Researcher: The target is the ribosomal silencing factor RsfS from Geobacteraceae. The site spans strands, helices and loops, mixing hydrophobic and charged side chains.

The target sequence is: MQDKEILTAEERAIKCAAFALDKKALDVKVLEIKKISSIADYLVLATGRSDRQVMAMADSVKQSMKPFDRPIDMEGYEQGRWVVIDYGDVIVHLFLEEVRKIYNLDELWQRAPQIEIPEEYLWENKGA

The starting nanobody is: QVQLQESGGGLVQPGGSLRLSCAASGFNFRYSLMSWVRQAPGEGREWVSSITQIIDATYYADSVKGRFTIARDNVKNTLYLLMDSLKSDDTAVYYCAKGPLGTIGPDEFDYWGQGTQVTVSS

The predicted pose of the binder on its target:
């Protein structure tokens, strides 16, 4: 096999965010948590408006990340309400909107630095 | 098969403390959202606390905030509820419960333990 492209954890977190955005993810954040938690280095949070969109976002992230990384596990896909994709140092959380509000990881991690997602990945700007 | 078995209930005086345990098997415990739910006699089920998968974020009903602590041990596959400053209103059967990720209320939990009785009386 040819070598997989090697990216930093930050670069992989940004890629996960971009691949969720390819499926019109809303409210996408990349949080650097490595200095405040031992669980991971980065969290990626994203929202879908329906269970089908959440599933599509998960498919996009998992399939598109294959050249860069392989998940340790993925949970919650079948219900499409909260999908977790665990890459070890990057953890992706894909939420149905109401679920994100209830569990409110945004508030839990409000002190974590947010990593800016390059504007070329934002679907709101792509259709100009 | 998913199995959940609670223990640690008992009789305690107001102001006292108890630690509940829930032994879990038959599923990927580390990747599961786990919850405690209680039911007093003649009442509906009341969600008490949840702990999320992986990151272990914790959530509490307003009635127990500051007094109860949920924790998990992914090595032993055990969920805990540490209850302090117990009140008579805390008297109930306490259940360990599991549902799909994104479960919002007790109606959506699909696996329950048998429960453990907590009785707070003088």
């Amino acid at each position: 096999m040819q070598d997989k492209e090697i990216l930093t954890a930050e670069e992989r977190a940004i890629k996960c965010a971009a691949f969720a955005l390819d499926k019109k993810a809303l409210d996408v954040k990349v949080l650097e948590i490595k200095k405040i938690s031992s669980i991971a280095d980065y969290l990626v949070l994203a929202t879908g408006r329906s269970d089908r969109q959440v599933m599509a976002m998960a498919d996009s992230v998992k399939q598109s990340m294959k050249p860069f990384d392989r998940p340790i596990d993925m949970e919650g896909y079948e219900q499409g309400r909260w999908v977790v994709i665990d890459y070890g140092d990057v953890i992706v959380h894909l939420f149905l909107e109401e679920v994100r509000k209830i569990y409110n990881l945004d508030e839990l991690w409000q002190r974590a630095p947010q990593i800016e997602i390059p504007e070329e990945y934002l679907w709101e700007n792509k259709g100009a | 098969q998913v199995q959940l078995q609670e223990s640690g209930g008992g009789l305690v005086q107001p102001g006292g403390s108890l630690r509940l345990s829930c032994a879990a098997s038959g599923f990927n415990f580390r990747y599961s959202l786990m919850s405690w739910v209680r039911q007093a006699p003649g009442e509906g089920r009341e969600w008490v606390s949840s702990i999320t998968q992986i990151i272990d974020a914790t959530y509490y009903a307003d009635s127990v905030k500051g007094r109860f602590t949920i924790a998990r041990d992914n090595v032993k596959n055990t969920l805990y509820l540490l209850m302090d400053s117990l009140k008579s209103d805390d008297t109930a059967v306490y259940y360990c419960a599991k549902g799909p990720l994104g479960t919002i209320g007790p109606d959506e939990f699909d696996y329950w333990g048998q429960g453990t009785q907590v009785t707070v009386s003088s």

Modeller: All structures and outcomes here are computed, and none is confirmed by experiment. Numbering runs sequentially along each chain, with no antibody scheme. Each variant is built on and compared with the incumbent, the best design so far.

Researcher: Do Y59L in CDR2 and G102T in CDR3 do anything to binding?

Modeller: Yes, they weaken predicted binding. Leucine still touches target Y103 but lacks the hydroxyl to hydrogen-bond with its backbone. Threonine rests against target R81 without glycine's backbone hydrogen bond, and the pose shifts. Either replacement could be responsible.

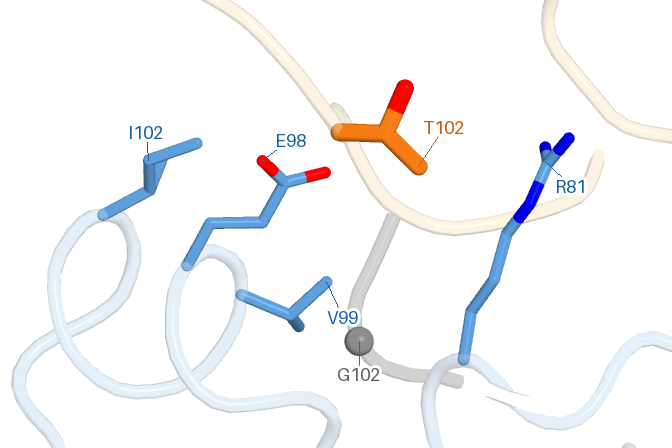
G102T near target R81 and E98, with the old binder laid onto the new pose, the old residue gray, the new orange and target residues blue. Throughout, dashed lines are the polar contacts of just the one model drawn; the discussion ignores those that don't recur across predictions.

Researcher: Briefly, I104Y with E108Q, both in CDR3?

Modeller: They impair modelled binding. Tyrosine keeps isoleucine's contact with target I102 but loses E98. Neutral glutamine only grazes target R81, where glutamate makes a salt bridge, so the lost charge may contribute.

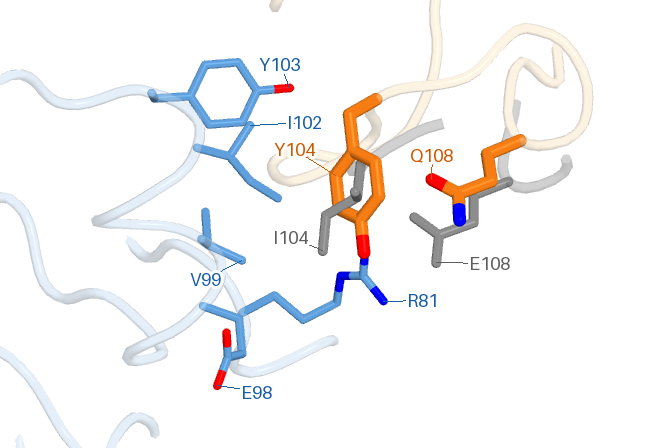
I104Y and E108Q near target R81, E98 and I102.

Researcher: Estimate whether I55A in CDR2 improves, impairs or maintains binding.

Modeller: It likely impairs binding greatly. Isoleucine lies against target I39 and L105, while the variant cannot be placed reliably. In this background, the larger hydrophobic side chain may help seat the loop.

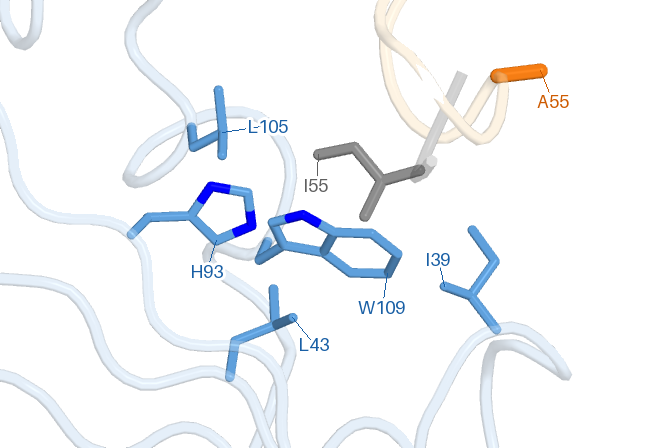
I55A laid onto the earlier pose, near target I39 and L105.

Researcher: Do L33T in CDR1 and A57L in CDR2 impair binding?

Modeller: Yes, predicted binding falls sharply. Binder L33 contacts target W82 and Y103, and binder A57 just brushes target L108. Polar threonine may suit those rings poorly, or leucine may crowd the interface, but there is no dependable pose to check.

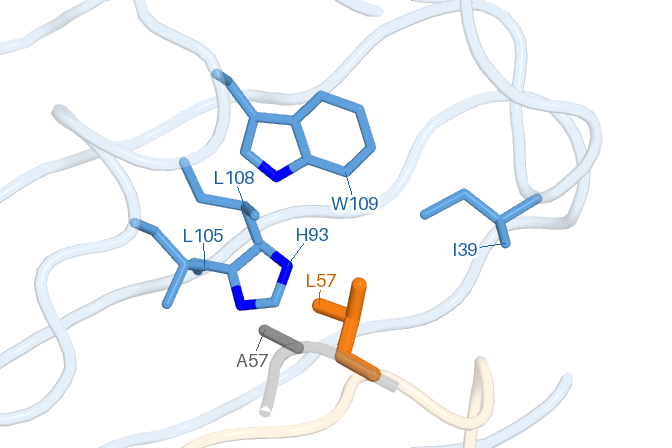
A57L near target L105, L108 and W109.

Researcher: Does Y31H in CDR1 make a better binder?

Modeller: No, it is predicted to make a worse one. Tyrosine lies along target D73, E75 and D86, hydrogen-bonding to D86. Histidine touches and hydrogen-bonds to D73 alone, suggesting that its smaller ring cannot span this acidic patch.

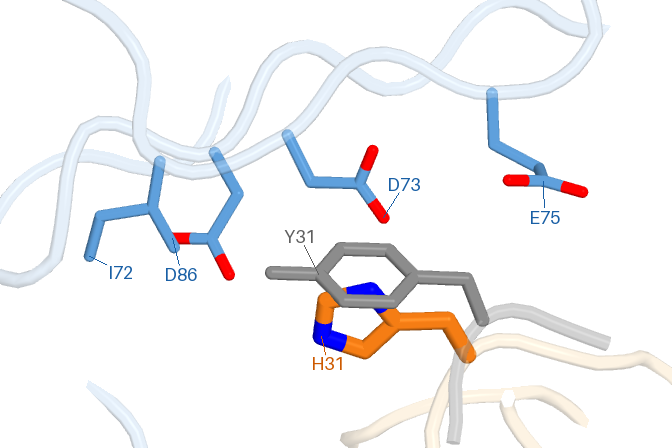
Y31H near target D73, E75 and D86.

Researcher: Would a CDR2 variant with I54F and Y59I be preferred over the incumbent?

Modeller: No, the incumbent is expected to bind better. Phenylalanine trades target V84 for I39 and I91. Binder I59 still touches target Y103 but loses the hydrogen bond to its backbone. That loss echoes Y59L, though neither variant isolates it.

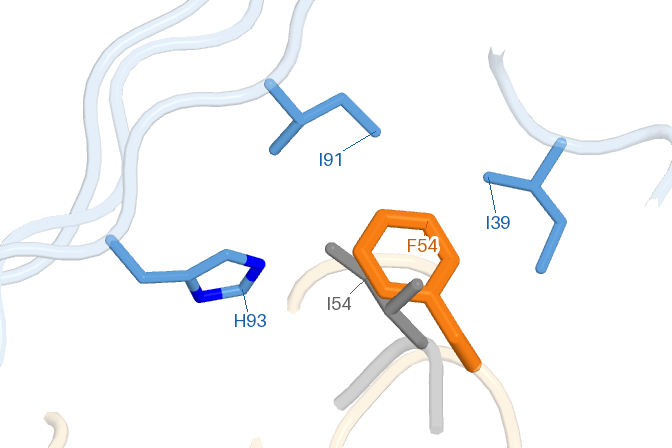
I54F near target I39, I91 and H93, with the old binder laid onto the new pose.

Researcher: Does A57L with P100G in CDR3 affect binding at all?

Modeller: Yes, it greatly weakens predicted binding, leaving no trustworthy pose. In the incumbent, proline meets target Q79 and alanine skims target L108. Glycine may loosen CDR3, although A57L now recurs in a variant that cannot be placed.

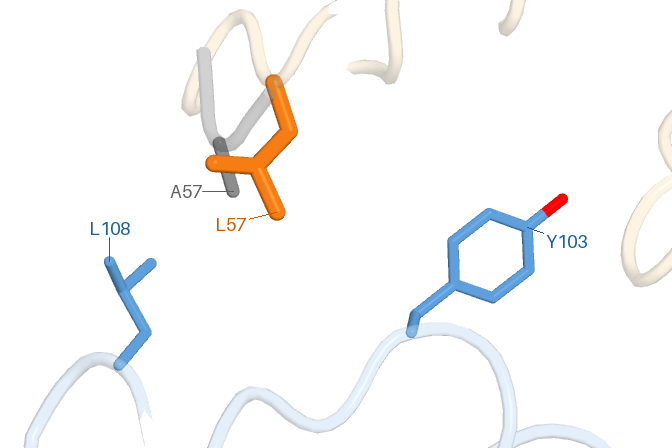
A57L near target Y103 and L108.

Researcher: In short, what do L33I in CDR1 and Q53L in CDR2 do?

Modeller: They improve predicted binding, and this variant becomes the incumbent. Binder I33 keeps target Y103 but loses W82, while leucine gives up glutamine's contacts with target W82 and V84. Those losses do not explain the gain, but a new salt bridge from binder R30 to target D86 might.

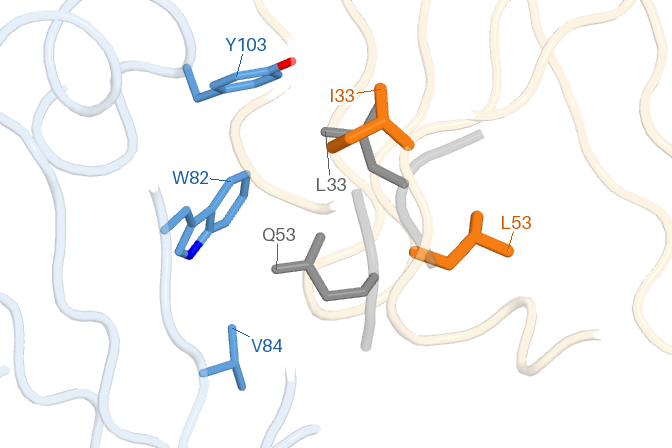
L33I and Q53L near target W82, V84 and Y103.

Researcher: What is your estimate for R30N in CDR1 with L101S in CDR3?

Modeller: They likely impair binding severely. Asparagine loses the salt bridge to target D86. Serine touches target W82 and hydrogen-bonds to its backbone, but lacks leucine's reach to E75 and V84. The new bond apparently cannot offset the combined losses.

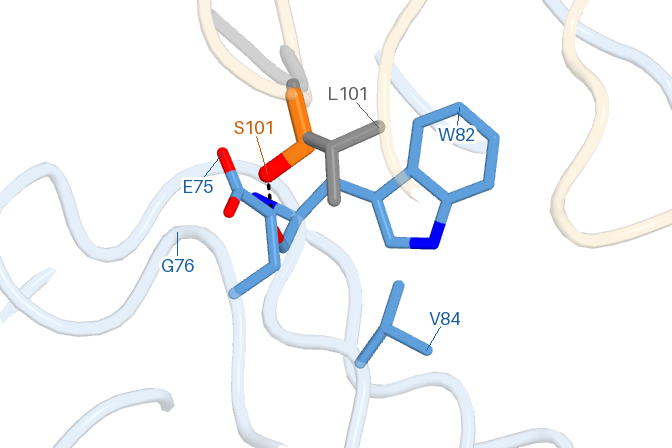
L101S near target E75, W82 and V84.

Researcher: Does I55A, now with P106I in CDR3, impair binding?

Modeller: No, modelled binding improves, and both replacements carry forward. Alanine keeps target L105 and exchanges L108 for W82. Neighbouring binder D56 gains a hydrogen bond to target S37 and contacts with I39 and W109, perhaps because alanine leaves room. Neither residue at binder position 106 touches the target steadily. Since I55A alone hurts the starting design, its effect seems to depend on P106I or the earlier replacements.

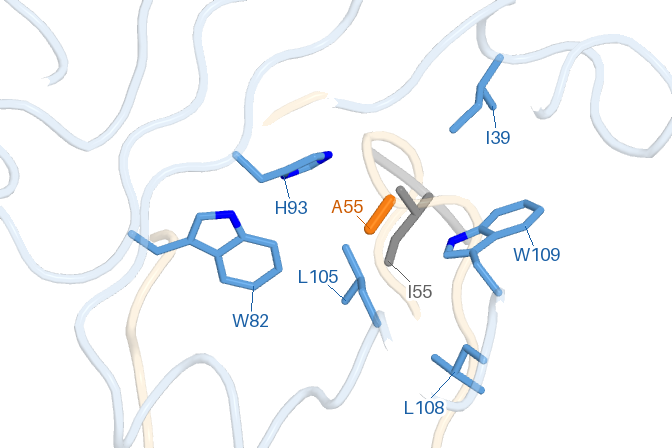
I55A near target W82, L105 and L108.

Researcher: Does T52I in CDR2 make this a better binder?

Modeller: Yes, by prediction it does, and it joins the incumbent. Threonine hardly reaches target W82, whereas isoleucine nestles against both W82 and Y103. A larger, nonpolar side chain probably fits these aromatic rings better.

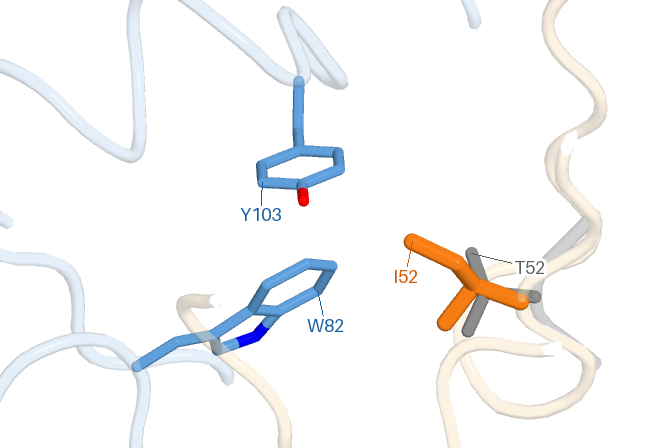
T52I near target W82 and Y103.

Researcher: Would I54Y with L101W be preferred for engaging the target?

Modeller: No, the incumbent is predicted to bind far better. Tyrosine keeps target V84 and I91 but swaps H93 for D86. Tryptophan retains target W82 and V84, adding E75 and a hydrogen bond to the W82 backbone. Binder A55 loses target W82. The contacts leave so large a drop unexplained, though crowding is possible.

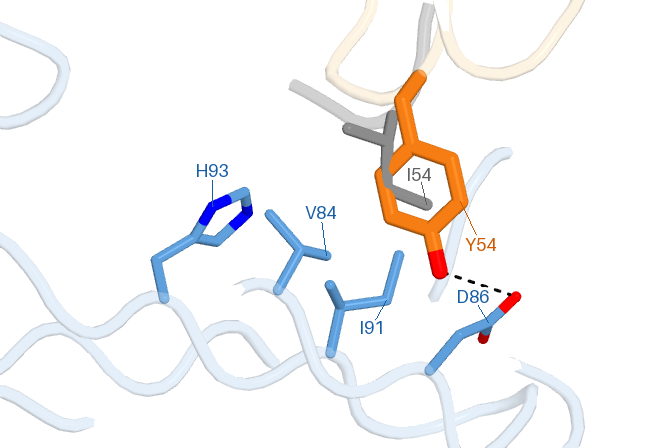
I54Y near target V84, D86, I91 and H93.

Researcher: Do L53V and A55R change binding at all?

Modeller: Yes, they weaken computed binding greatly. Valine loses leucine's faint contact with target I39. Arginine leaves alanine's place by target W82 and L105 for Y103, N104 and a salt bridge with E107. The pose shifts, and binder R30 loses its bridge to target D86. A long, charged side chain may not fit alanine's hydrophobic spot.

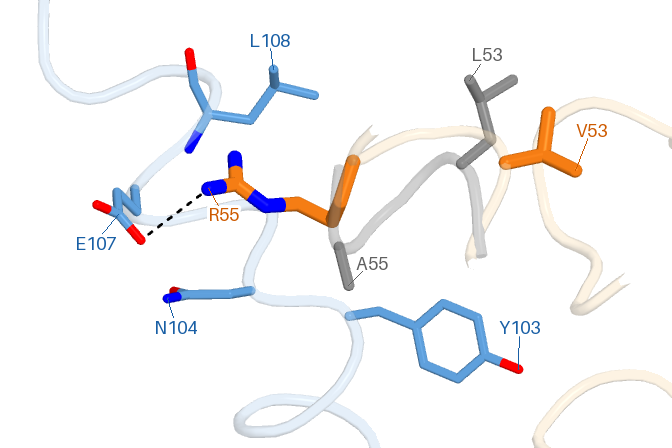
A55R and L53V near target Y103, N104 and E107, with the old binder laid onto the new pose.

Researcher: Briefly, L101Y with G102S?

Modeller: They impair predicted binding badly. Tyrosine adds target E75 to leucine's contacts, but serine only skims target G76 and Q79 and lacks glycine's backbone hydrogen bond to R81. Binder E108 also loses its salt bridge to that arginine, suggesting that the extra bulk disturbs CDR3.

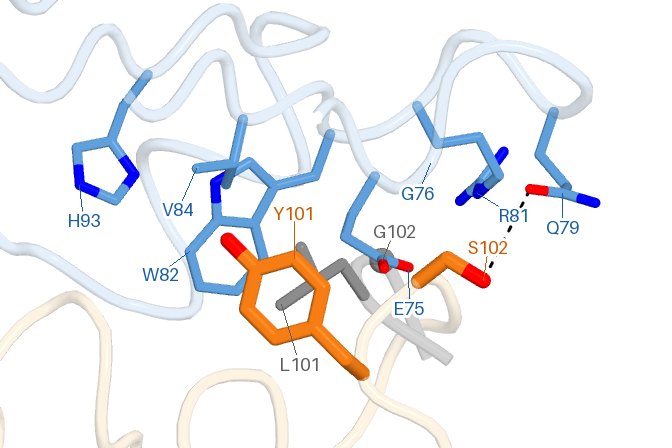
L101Y and G102S near target E75, R81 and W82.

Researcher: Would you expect I54W with A55L to improve, impair or maintain binding?

Modeller: I expect a large impairment. Tryptophan trades target I91 for W82, and leucine trades target W82 for W109. Binder D56 loses its hold on target S37, I39 and W109, possibly displaced by its enlarged neighbours.

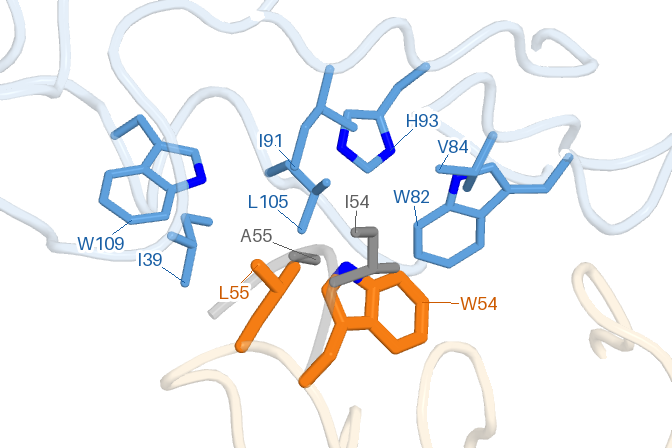
I54W and A55L near target W82, I91 and W109.

Researcher: Do Y31N and A55T impair binding?

Modeller: Yes, modelled binding is much weaker. Asparagine hydrogen-bonds to target D73 and D86 but loses tyrosine's broad contact across the acidic patch. Threonine exchanges target W82 for W109, and binder D56 again loses target S37 and I39. Either change could account for the decline.

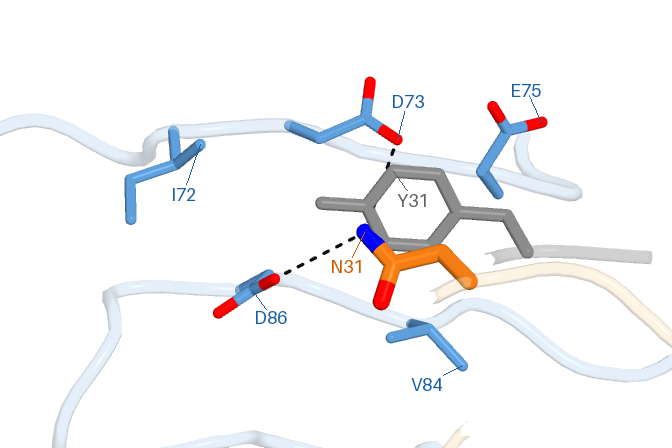
Y31N near target D73, E75 and D86.

Researcher: Which design is best overall?

Modeller: The incumbent carrying L33I, T52I, Q53L, I55A and P106I. Its interface is confidently modelled, and it is predicted to bind far better than the start.

Its sequence is: QVQLQESGGGLVQPGGSLRLSCAASGFNFRYSIMSWVRQAPGEGREWVSSIILIADATYYADSVKGRFTIARDNVKNTLYLLMDSLKSDDTAVYYCAKGPLGTIGIDEFDYWGQGTQVTVSS

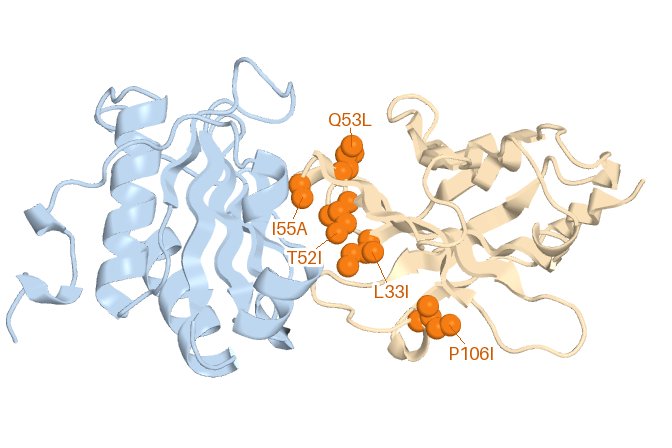
The final complex, with the target pale blue, the binder pale orange and side chains that differ from the start as orange spheres.

Researcher: What does this target want from a binder?

Modeller: The predictions favor medium-sized aliphatic side chains at binder positions 33, 52, 54 and 101, covering the surface formed by target W82, V84, I91 and Y103. The clearest evidence is for isoleucine at 52. In the final background, they also favor a small alanine at 55, with binder D56 reaching target S37, I39 and W109.

Around that core, they favor binder Y31 spanning the acidic patch and binder R30 pairing with target D86. Binder Y59 and T103 hydrogen-bond to target Y103, while binder G102 and E108 hold target R81 through a backbone hydrogen bond and a salt bridge.

They argue against shortening binder Y31, placing aromatics at 54 or 101, enlarging A55, A57 or G102, and removing the salt bridges or the Y59 hydroxyl. Apart from Y31, these cautions rest on paired replacements, so each position's share remains uncertain.